The target was a YraN family protein from Candidatus Paracaedibacteraceae bacterium 'Lake Konstanz'.

Target sequence: MQGESVALAFLNLHGYHILAKRYRTPYGEIDIIARYETMIVCVEVKTRSTLNASLHAIQVRQQERIMNAYLHFIQSFPDYANDAVRFDVIVCAPNSKPLHIKNAFEANHD

Starting nanobody (VHH), numbered sequentially: QVQLVESGGGLVRPGGSLRLSCAASGSISRMNSLGWYRQAPGKQRELVARILGRGGIDYADSVKGRFTISRDNAKNAVYLQMNSLKPEDTAVYYCNAIRLGRTLLSYWGQGTQVTVSS

The two are predicted to dock like this:
Amino acid sequence: MQGESVALAFLNLHGYHILAKRYRTPYGEIDIIARYETMIVCVEVKTRSTLNASLHAIQVRQQERIMNAYLHFIQSFPDYANDAVRFDVIVCAPNSKPLHIKNAFEANHD
Amino acid sequence: QVQLVESGGGLVRPGGSLRLSCAASGSISRMNSLGWYRQAPGKQRELVARILGRGGIDYADSVKGRFTISRDNAKNAVYLQMNSLKPEDTAVYYCNAIRLGRTLLSYWGQGTQVTVSS
Repeated sequence: MQGESVALAFLNLHGYHILAKRYRTPYGEIDIIARYETMIVCVEVKTRSTLNASLHAIQVRQQERIMNAYLHFIQSFPDYANDAVRFDVIVCAPNSKPLHIKNAFEANHD
Repeated sequence: QVQLVESGGGLVRPGGSLRLSCAASGSISRMNSLGWYRQAPGKQRELVARILGRGGIDYADSVKGRFTISRDNAKNAVYLQMNSLKPEDTAVYYCNAIRLGRTLLSYWGQGTQVTVSS
């Protein structure tokens, strides 16, 4: 069973409304886009043999691709453009509850 | 705070060309999106062209092959070269920059009028 299905079920159980799955653009991709209250949450799903949060950092190149896809998403669905955005990771491993890492990275720092 | 000022608009006949410039008061090198939008009377503002972070360039289908967006980070400027202009390109053109942080920061210029008329 793929980790994405586990992550989707986990998000639904915890009050997230799924907006898109496997959102792909020429310039980037997001595994799951969800809404939590009034916040858009972009989720990268990682499947691992064990749960270790320190092993699941998102490389800068992938972060940029996730941000590009998010910008494409709000262009296509402008009703969400005023919502705050958060970038999360969900780590799935066999026989374990998913590990949800909120704010896995921030878009940019000044 | 980044301020954006557009210039280069004007009146041109169909088939003509214009080059729009957008001067930024601060660095544009770390913006997640730099682009041009336009709004014709009675219509919603629409994307014309944008440069994504380290990514590609989006063009509206109606301008592909005729318009070219570019940037000059050293001059903090964004440009739109508009060739083969048509009456339907008539609009106010706005420069836009977006920086994603904990919140989305969107900067807009005041606009420059482009009129294509025979």

All structures and outcomes here were computed predictions about the binding interface, not measurements.

## Trial 1

The binder received G56→P + T103→M. G56 in CDR2 had grazed target Y27, and T103 in CDR3 had no stable contact. The pair was predicted to leave affinity much higher and became the baseline. P56 packed against target Y27 and M103 against target D83 and A84. This added packing probably outweighed the loss of backbone hydrogen bonds to target E64 and N108.

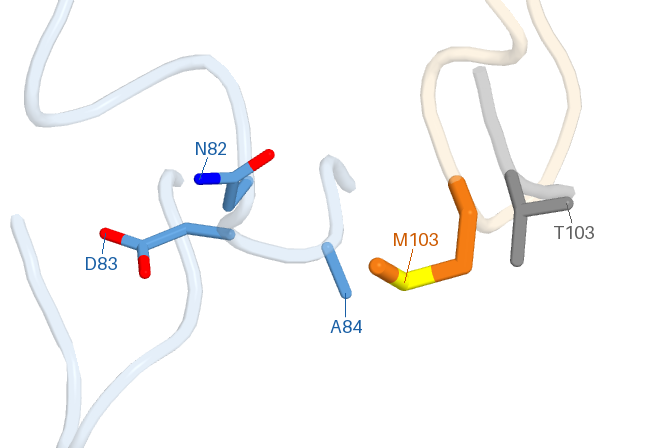
T103→M near target N82, D83 and A84, with the old side chain gray, the new one orange and target residues blue. Each close-up shows one of several predicted models, with close polar atoms joined by dashes; the text follows the consensus of the predictions, so the two can differ.

## Trial 2

CDR2 was altered by L52→V + I57→K. L52 had rested on target Y27 and N68, while I57 had brushed that tyrosine. The modelled grip loosened sharply, and the baseline stayed. No reliable pose emerged, so shorter reach at 52 and added charge at 57 were only possible causes.

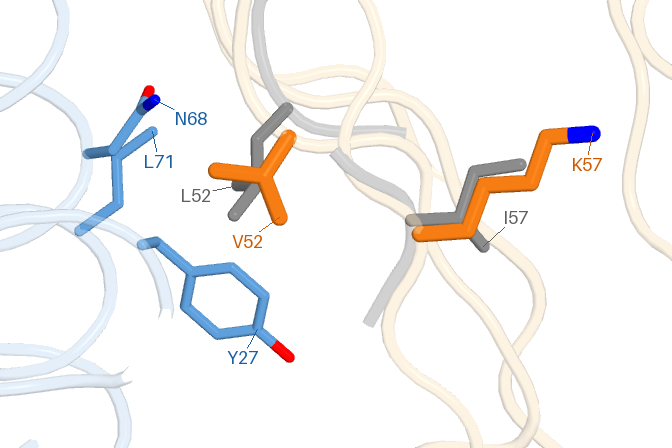
L52→V + I57→K with target Y27, N68 and L71.

## Trial 3

L52→Y + I98→L changed the same CDR2 leucine and a CDR3 residue lying against target L71. The mutant was classed as affinity-enhancing in the prediction and became the baseline. Y52 spanned target Y27, N68 and L71, suggesting that a broad ring suited this surface. Binder L98 and L100 eased away from target L71, and L100 gained target F87.

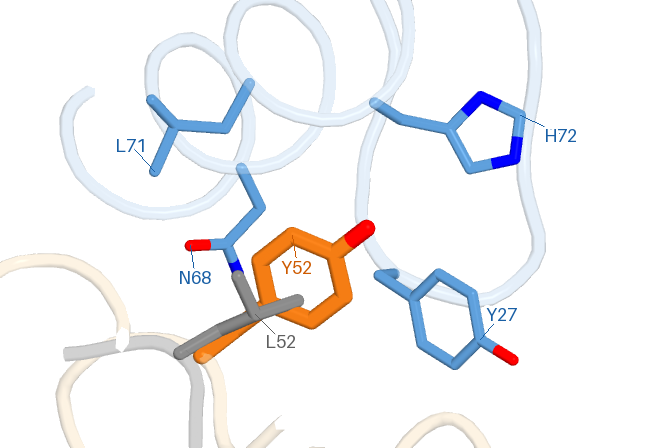
L52→Y with target Y27, N68, L71 and H72.

## Trial 4

I57→L + G101→F replaced two marginal contacts, I57 in CDR2 with target Y27 and G101 in CDR3 with target V85 and A107. The variant's predicted grip was looser than before, and it was dropped. Neither new side chain packed firmly, while binder Y37 lost target Q75 and M103 lost target D83. The added bulk may have shifted the binder.

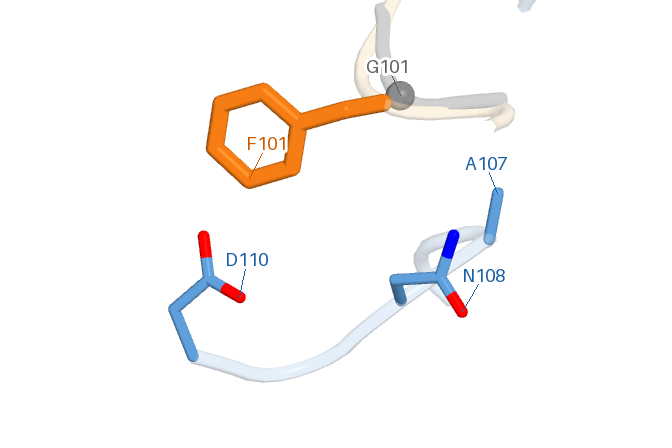
G101→F with target A107, N108 and D110.

## Trial 5

Y52→W + P56→Y enlarged two CDR2 residues that sat on target Y27, with Y52 also covering target N68 and L71. Computed affinity came out far lower, so the baseline held. The complex could not be modelled with confidence; two larger rings may have crowded one patch.

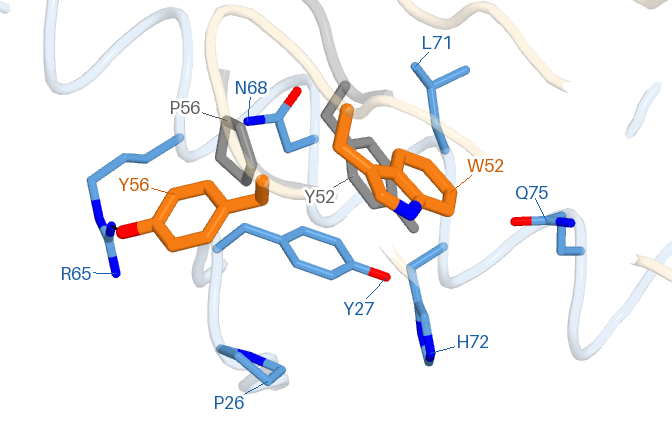
Y52→W + P56→Y with target Y27, N68, L71 and their neighbours.

## Trial 6

The binder was altered by R30→L + R102→Q + L104→W. R30 in CDR1 had formed a salt bridge with target D110. In CDR3, R102 had bonded backbone to backbone with target V85, and L104 had skimmed target L71, I74 and A81. The expected grip weakened greatly, and the mutations were discarded. Without a dependable pose, the lost charges and added bulk could not be told apart as causes.

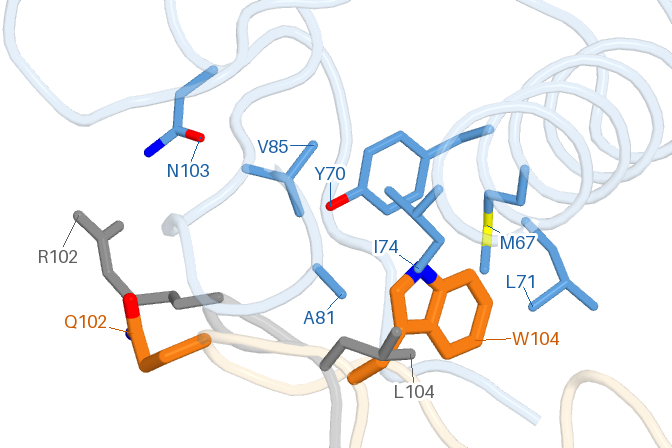
L104→W + R102→Q with target residues including L71, I74, A81 and V85.

## Trial 7

Y52→L + R54→S + M103→T restored two starting residues and shortened R54 in CDR2, the salt-bridge partner of target E64. Y52 had covered target Y27, N68 and L71, and M103 target D83 and A84. The prediction classed the mutant as strongly affinity-reducing, and it was not kept. S54 still lay against target E64 and hydrogen-bonded to target N68, but L52 lost target L71 and T103 lost target D83. Reduced packing was a plausible cause, though no mutation was isolated.

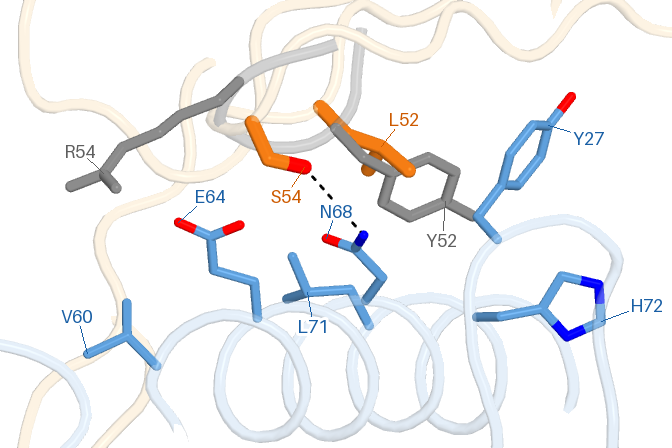
Y52→L + R54→S with target residues including Y27, E64, N68 and L71.

## Trial 8

S33→D + Y52→G changed a CDR1 serine at the edge of target L71 and the ring covering target Y27, N68 and L71. This variant's modelled grip was far looser, leaving the baseline in place. No trustworthy pose resulted. Removing the ring or placing a charge beside a hydrophobic leucine could each have been costly.

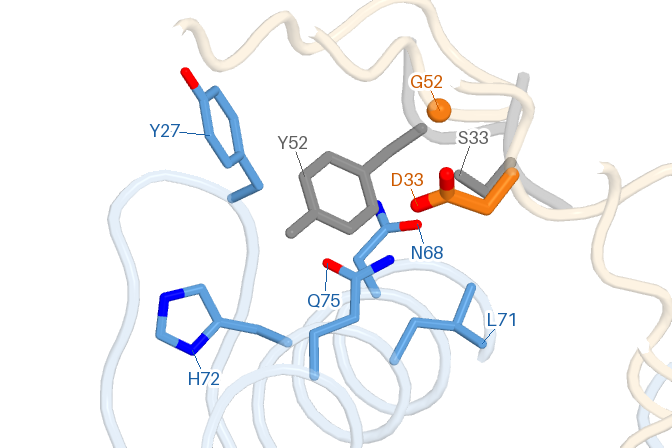
Y52→G + S33→D with target Y27, N68, L71, H72 and Q75.

## Trial 9

R50→L + R99→Q replaced two arginines. R50 in CDR2 had hydrogen-bonded to target Q75, and R99 in CDR3 had lain along target N108 and paired with target D110. The mutations left predicted affinity much lower and were dropped. L50 made no lasting contact, Q99 only grazed target D110, and binder N32 and L100 lost their hydrogen bonds to target N108. Weaker anchoring of that target loop probably contributed.

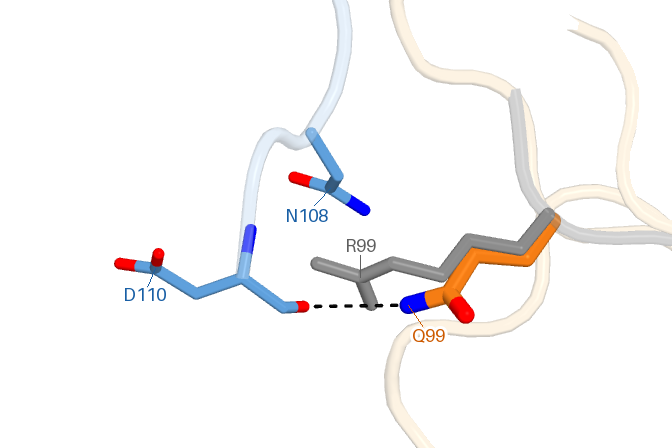
R99→Q with target N108 and D110.

## Trial 10

CDR2 was altered by Y52→F + R54→S + D58→G. Y52 had covered target Y27, N68 and L71, R54 had paired with target E64, and D58 had hydrogen-bonded to target Y27. The computed grip tightened, making this the baseline. F52 kept the ring's contacts, suggesting that the hydroxyl was dispensable, and S54 hydrogen-bonded to target N68. G58 barely reached target Y27 and binder R50 lost its bond to target Q75, so the contacts did not fully explain the gain.

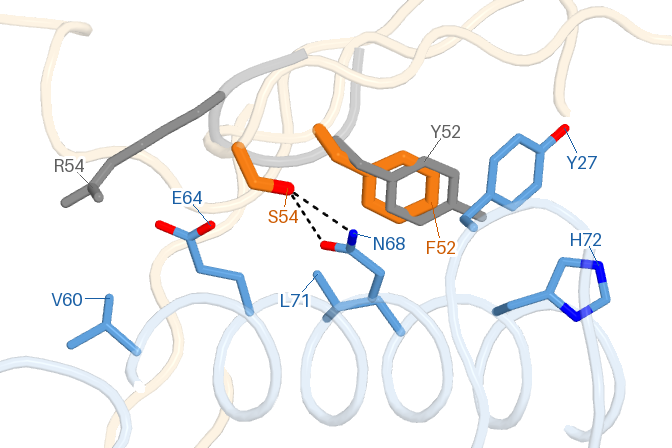
Y52→F + R54→S with target residues including Y27, E64, N68 and L71.

## Trial 11

N32→A + L100→I changed the CDR1 and CDR3 residues that hydrogen-bonded to target N108. L100 had also nestled among target M67, Y70, F87 and A107. The mutant was predicted to be roughly affinity-neutral, and the baseline stayed. Both bonds disappeared, but I100 kept the packing and added target L71, perhaps compensating.

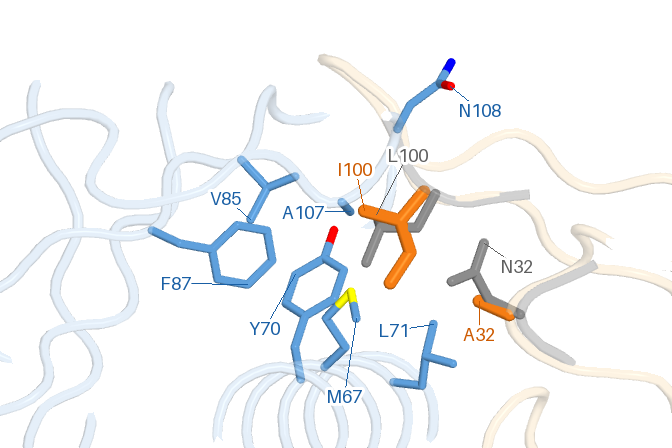
L100→I + N32→A with target residues including M67, Y70, L71, F87 and N108.

## Trial 12

R102→P + M103→T changed adjacent CDR3 residues, the first backbone-bonded to target V85 and the second resting on target D83 and A84. The variant's expected grip was looser, and it was set aside. P102 kept the bond, presumably through its carbonyl, whereas T103 packed only against target A84. Threonine's shorter reach was a likely cause, though proline may have contributed.

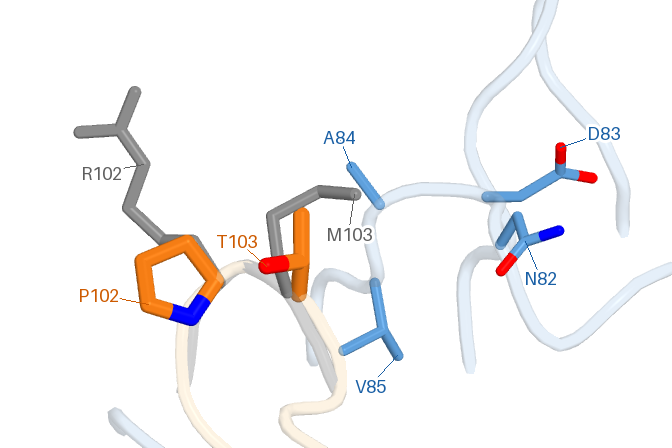
M103→T + R102→P with target N82, D83, A84 and V85.

## Trial 13

N32→T + G58→M + G101→M changed one residue in each CDR. N32 had bonded to target N108, G58 had brushed target Y27, and G101 had skirted target V85, A107 and N108. Modelled affinity came out lower, and the baseline held. T32 packed against target L71, M58 against target Y27 and H72, and M101 against target N108. These gains apparently did not repay the loss of the binder's N32 bond and of packing by R99 and M103.

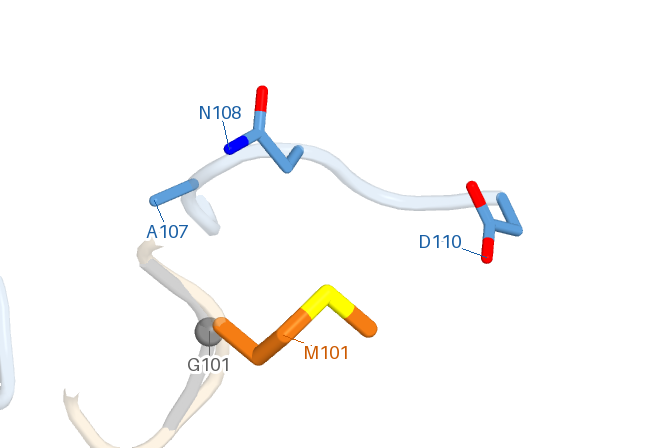
G101→M with target A107, N108 and D110.

## Trial 14

The binder was altered by R30→G + S54→G + L100→F. R30 had lightly touched target N108 and D110, S54 had engaged target E64 and N68, and L100 had sat among target M67, Y70, F87 and A107. The predicted grip slackened greatly, and the variant was discarded. F100 additionally reached target L71 and V85, but the binder's R102 backbone bond to target V85 vanished, as did the serine's bond. The ring may have displaced CDR3, or the glycines may have made their loops too flexible.

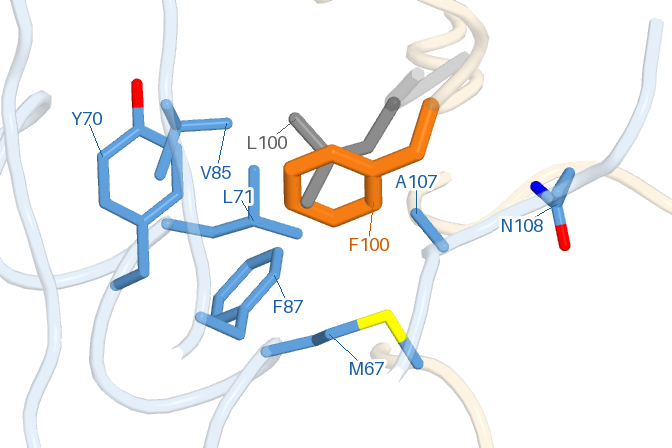
L100→F with target residues including M67, Y70, L71, V85 and F87.

## Trial 15

S54→T + R99→T changed the serine contacting target E64 and N68 and the arginine lying along target N108. The computed classification was strongly affinity-reducing, so the baseline stayed. T54 preserved the serine's contacts, but T99 had no stable partner and binder L100 lost its backbone bond to target N108. As in trial 9, this suggested that the long arginine helped hold that target loop.

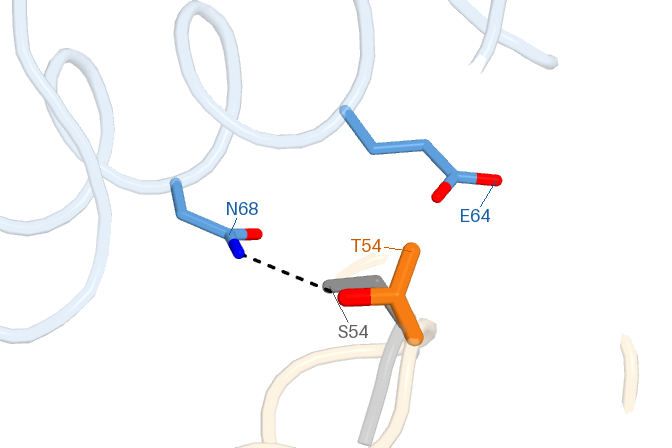
S54→T with target E64 and N68.

## Trial 16

P56→F + L104→I replaced two light contacts, P56 with target Y27 and N68, and L104 with target L71, I74 and A81. The variant's predicted grip was much looser, and it was dropped. No reliable pose was available to explain why, though proline may have been supporting the shape of CDR2.

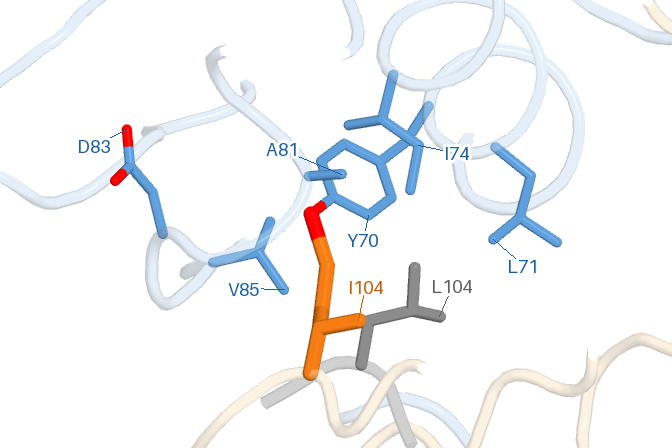
L104→I with target residues including L71, I74 and A81.

## Trial 17

R50→Y + P56→D changed CDR2, where R50 had grazed target L71, H72 and Q75, and P56 target Y27 and N68. The pair left expected affinity far lower and was not kept. Both new residues packed against target Y27, and D56 formed a salt bridge with target R61. These contacts did not explain the decline; altered loop shape was again a possibility.

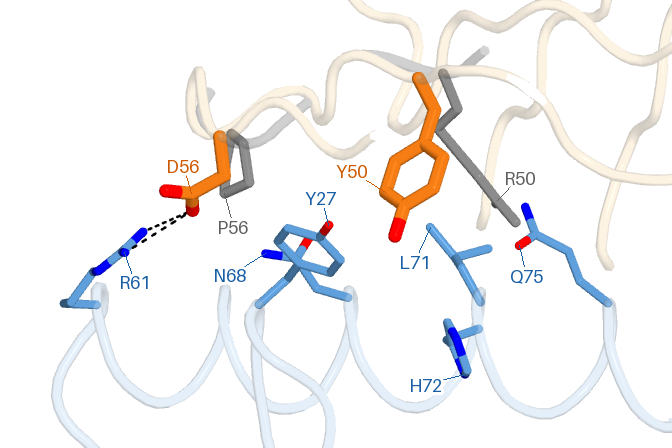
R50→Y + P56→D with target Y27, R61, N68, L71, H72 and Q75.

## Final design

The best design came from trial 10 and was predicted to bind far better than the start. It carried L52→F + R54→S + G56→P + D58→G + I98→L + T103→M.

Final sequence: QVQLVESGGGLVRPGGSLRLSCAASGSISRMNSLGWYRQAPGKQRELVARIFGSGPIGYADSVKGRFTISRDNAKNAVYLQMNSLKPEDTAVYYCNALRLGRMLLSYWGQGTQVTVSS

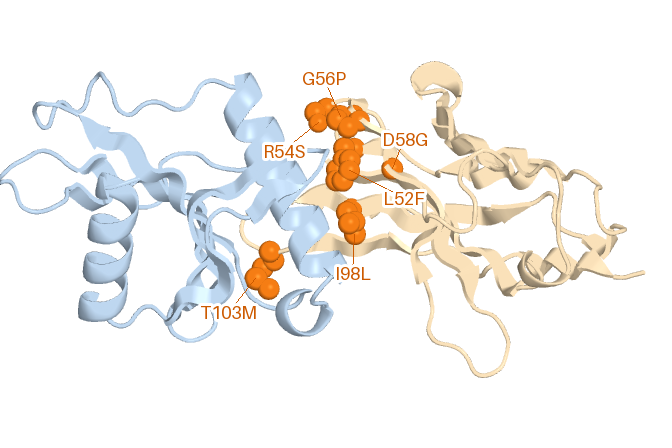
The final complex, with the target pale blue, the binder pale orange and side chains that differ from the start as orange spheres.

## What the predictions favored

In CDR2, the predictions favored phenylalanine or tyrosine at 52 across target Y27, N68 and L71, together with proline at 56. The best design also had serine at 54, bonded to target N68.

In CDR3, they favored arginine at 99 along target N108, an aliphatic residue at 100 among target M67, Y70, F87 and A107, a backbone bond from 102 to target V85, and a long methionine at 103 over target D83 and A84. Binder N32 bonded to target N108, while framework Y37 and L47 held target Q75.

The predictions disfavored variants that shrank 52, replaced P56, R99 or M103, enlarged G101, or carried tryptophan at 52 or phenylalanine at 100. Because mutations always came in groups, each preference remained an inference. Extra contacts often failed to help when they came at the expense of existing hydrogen bonds.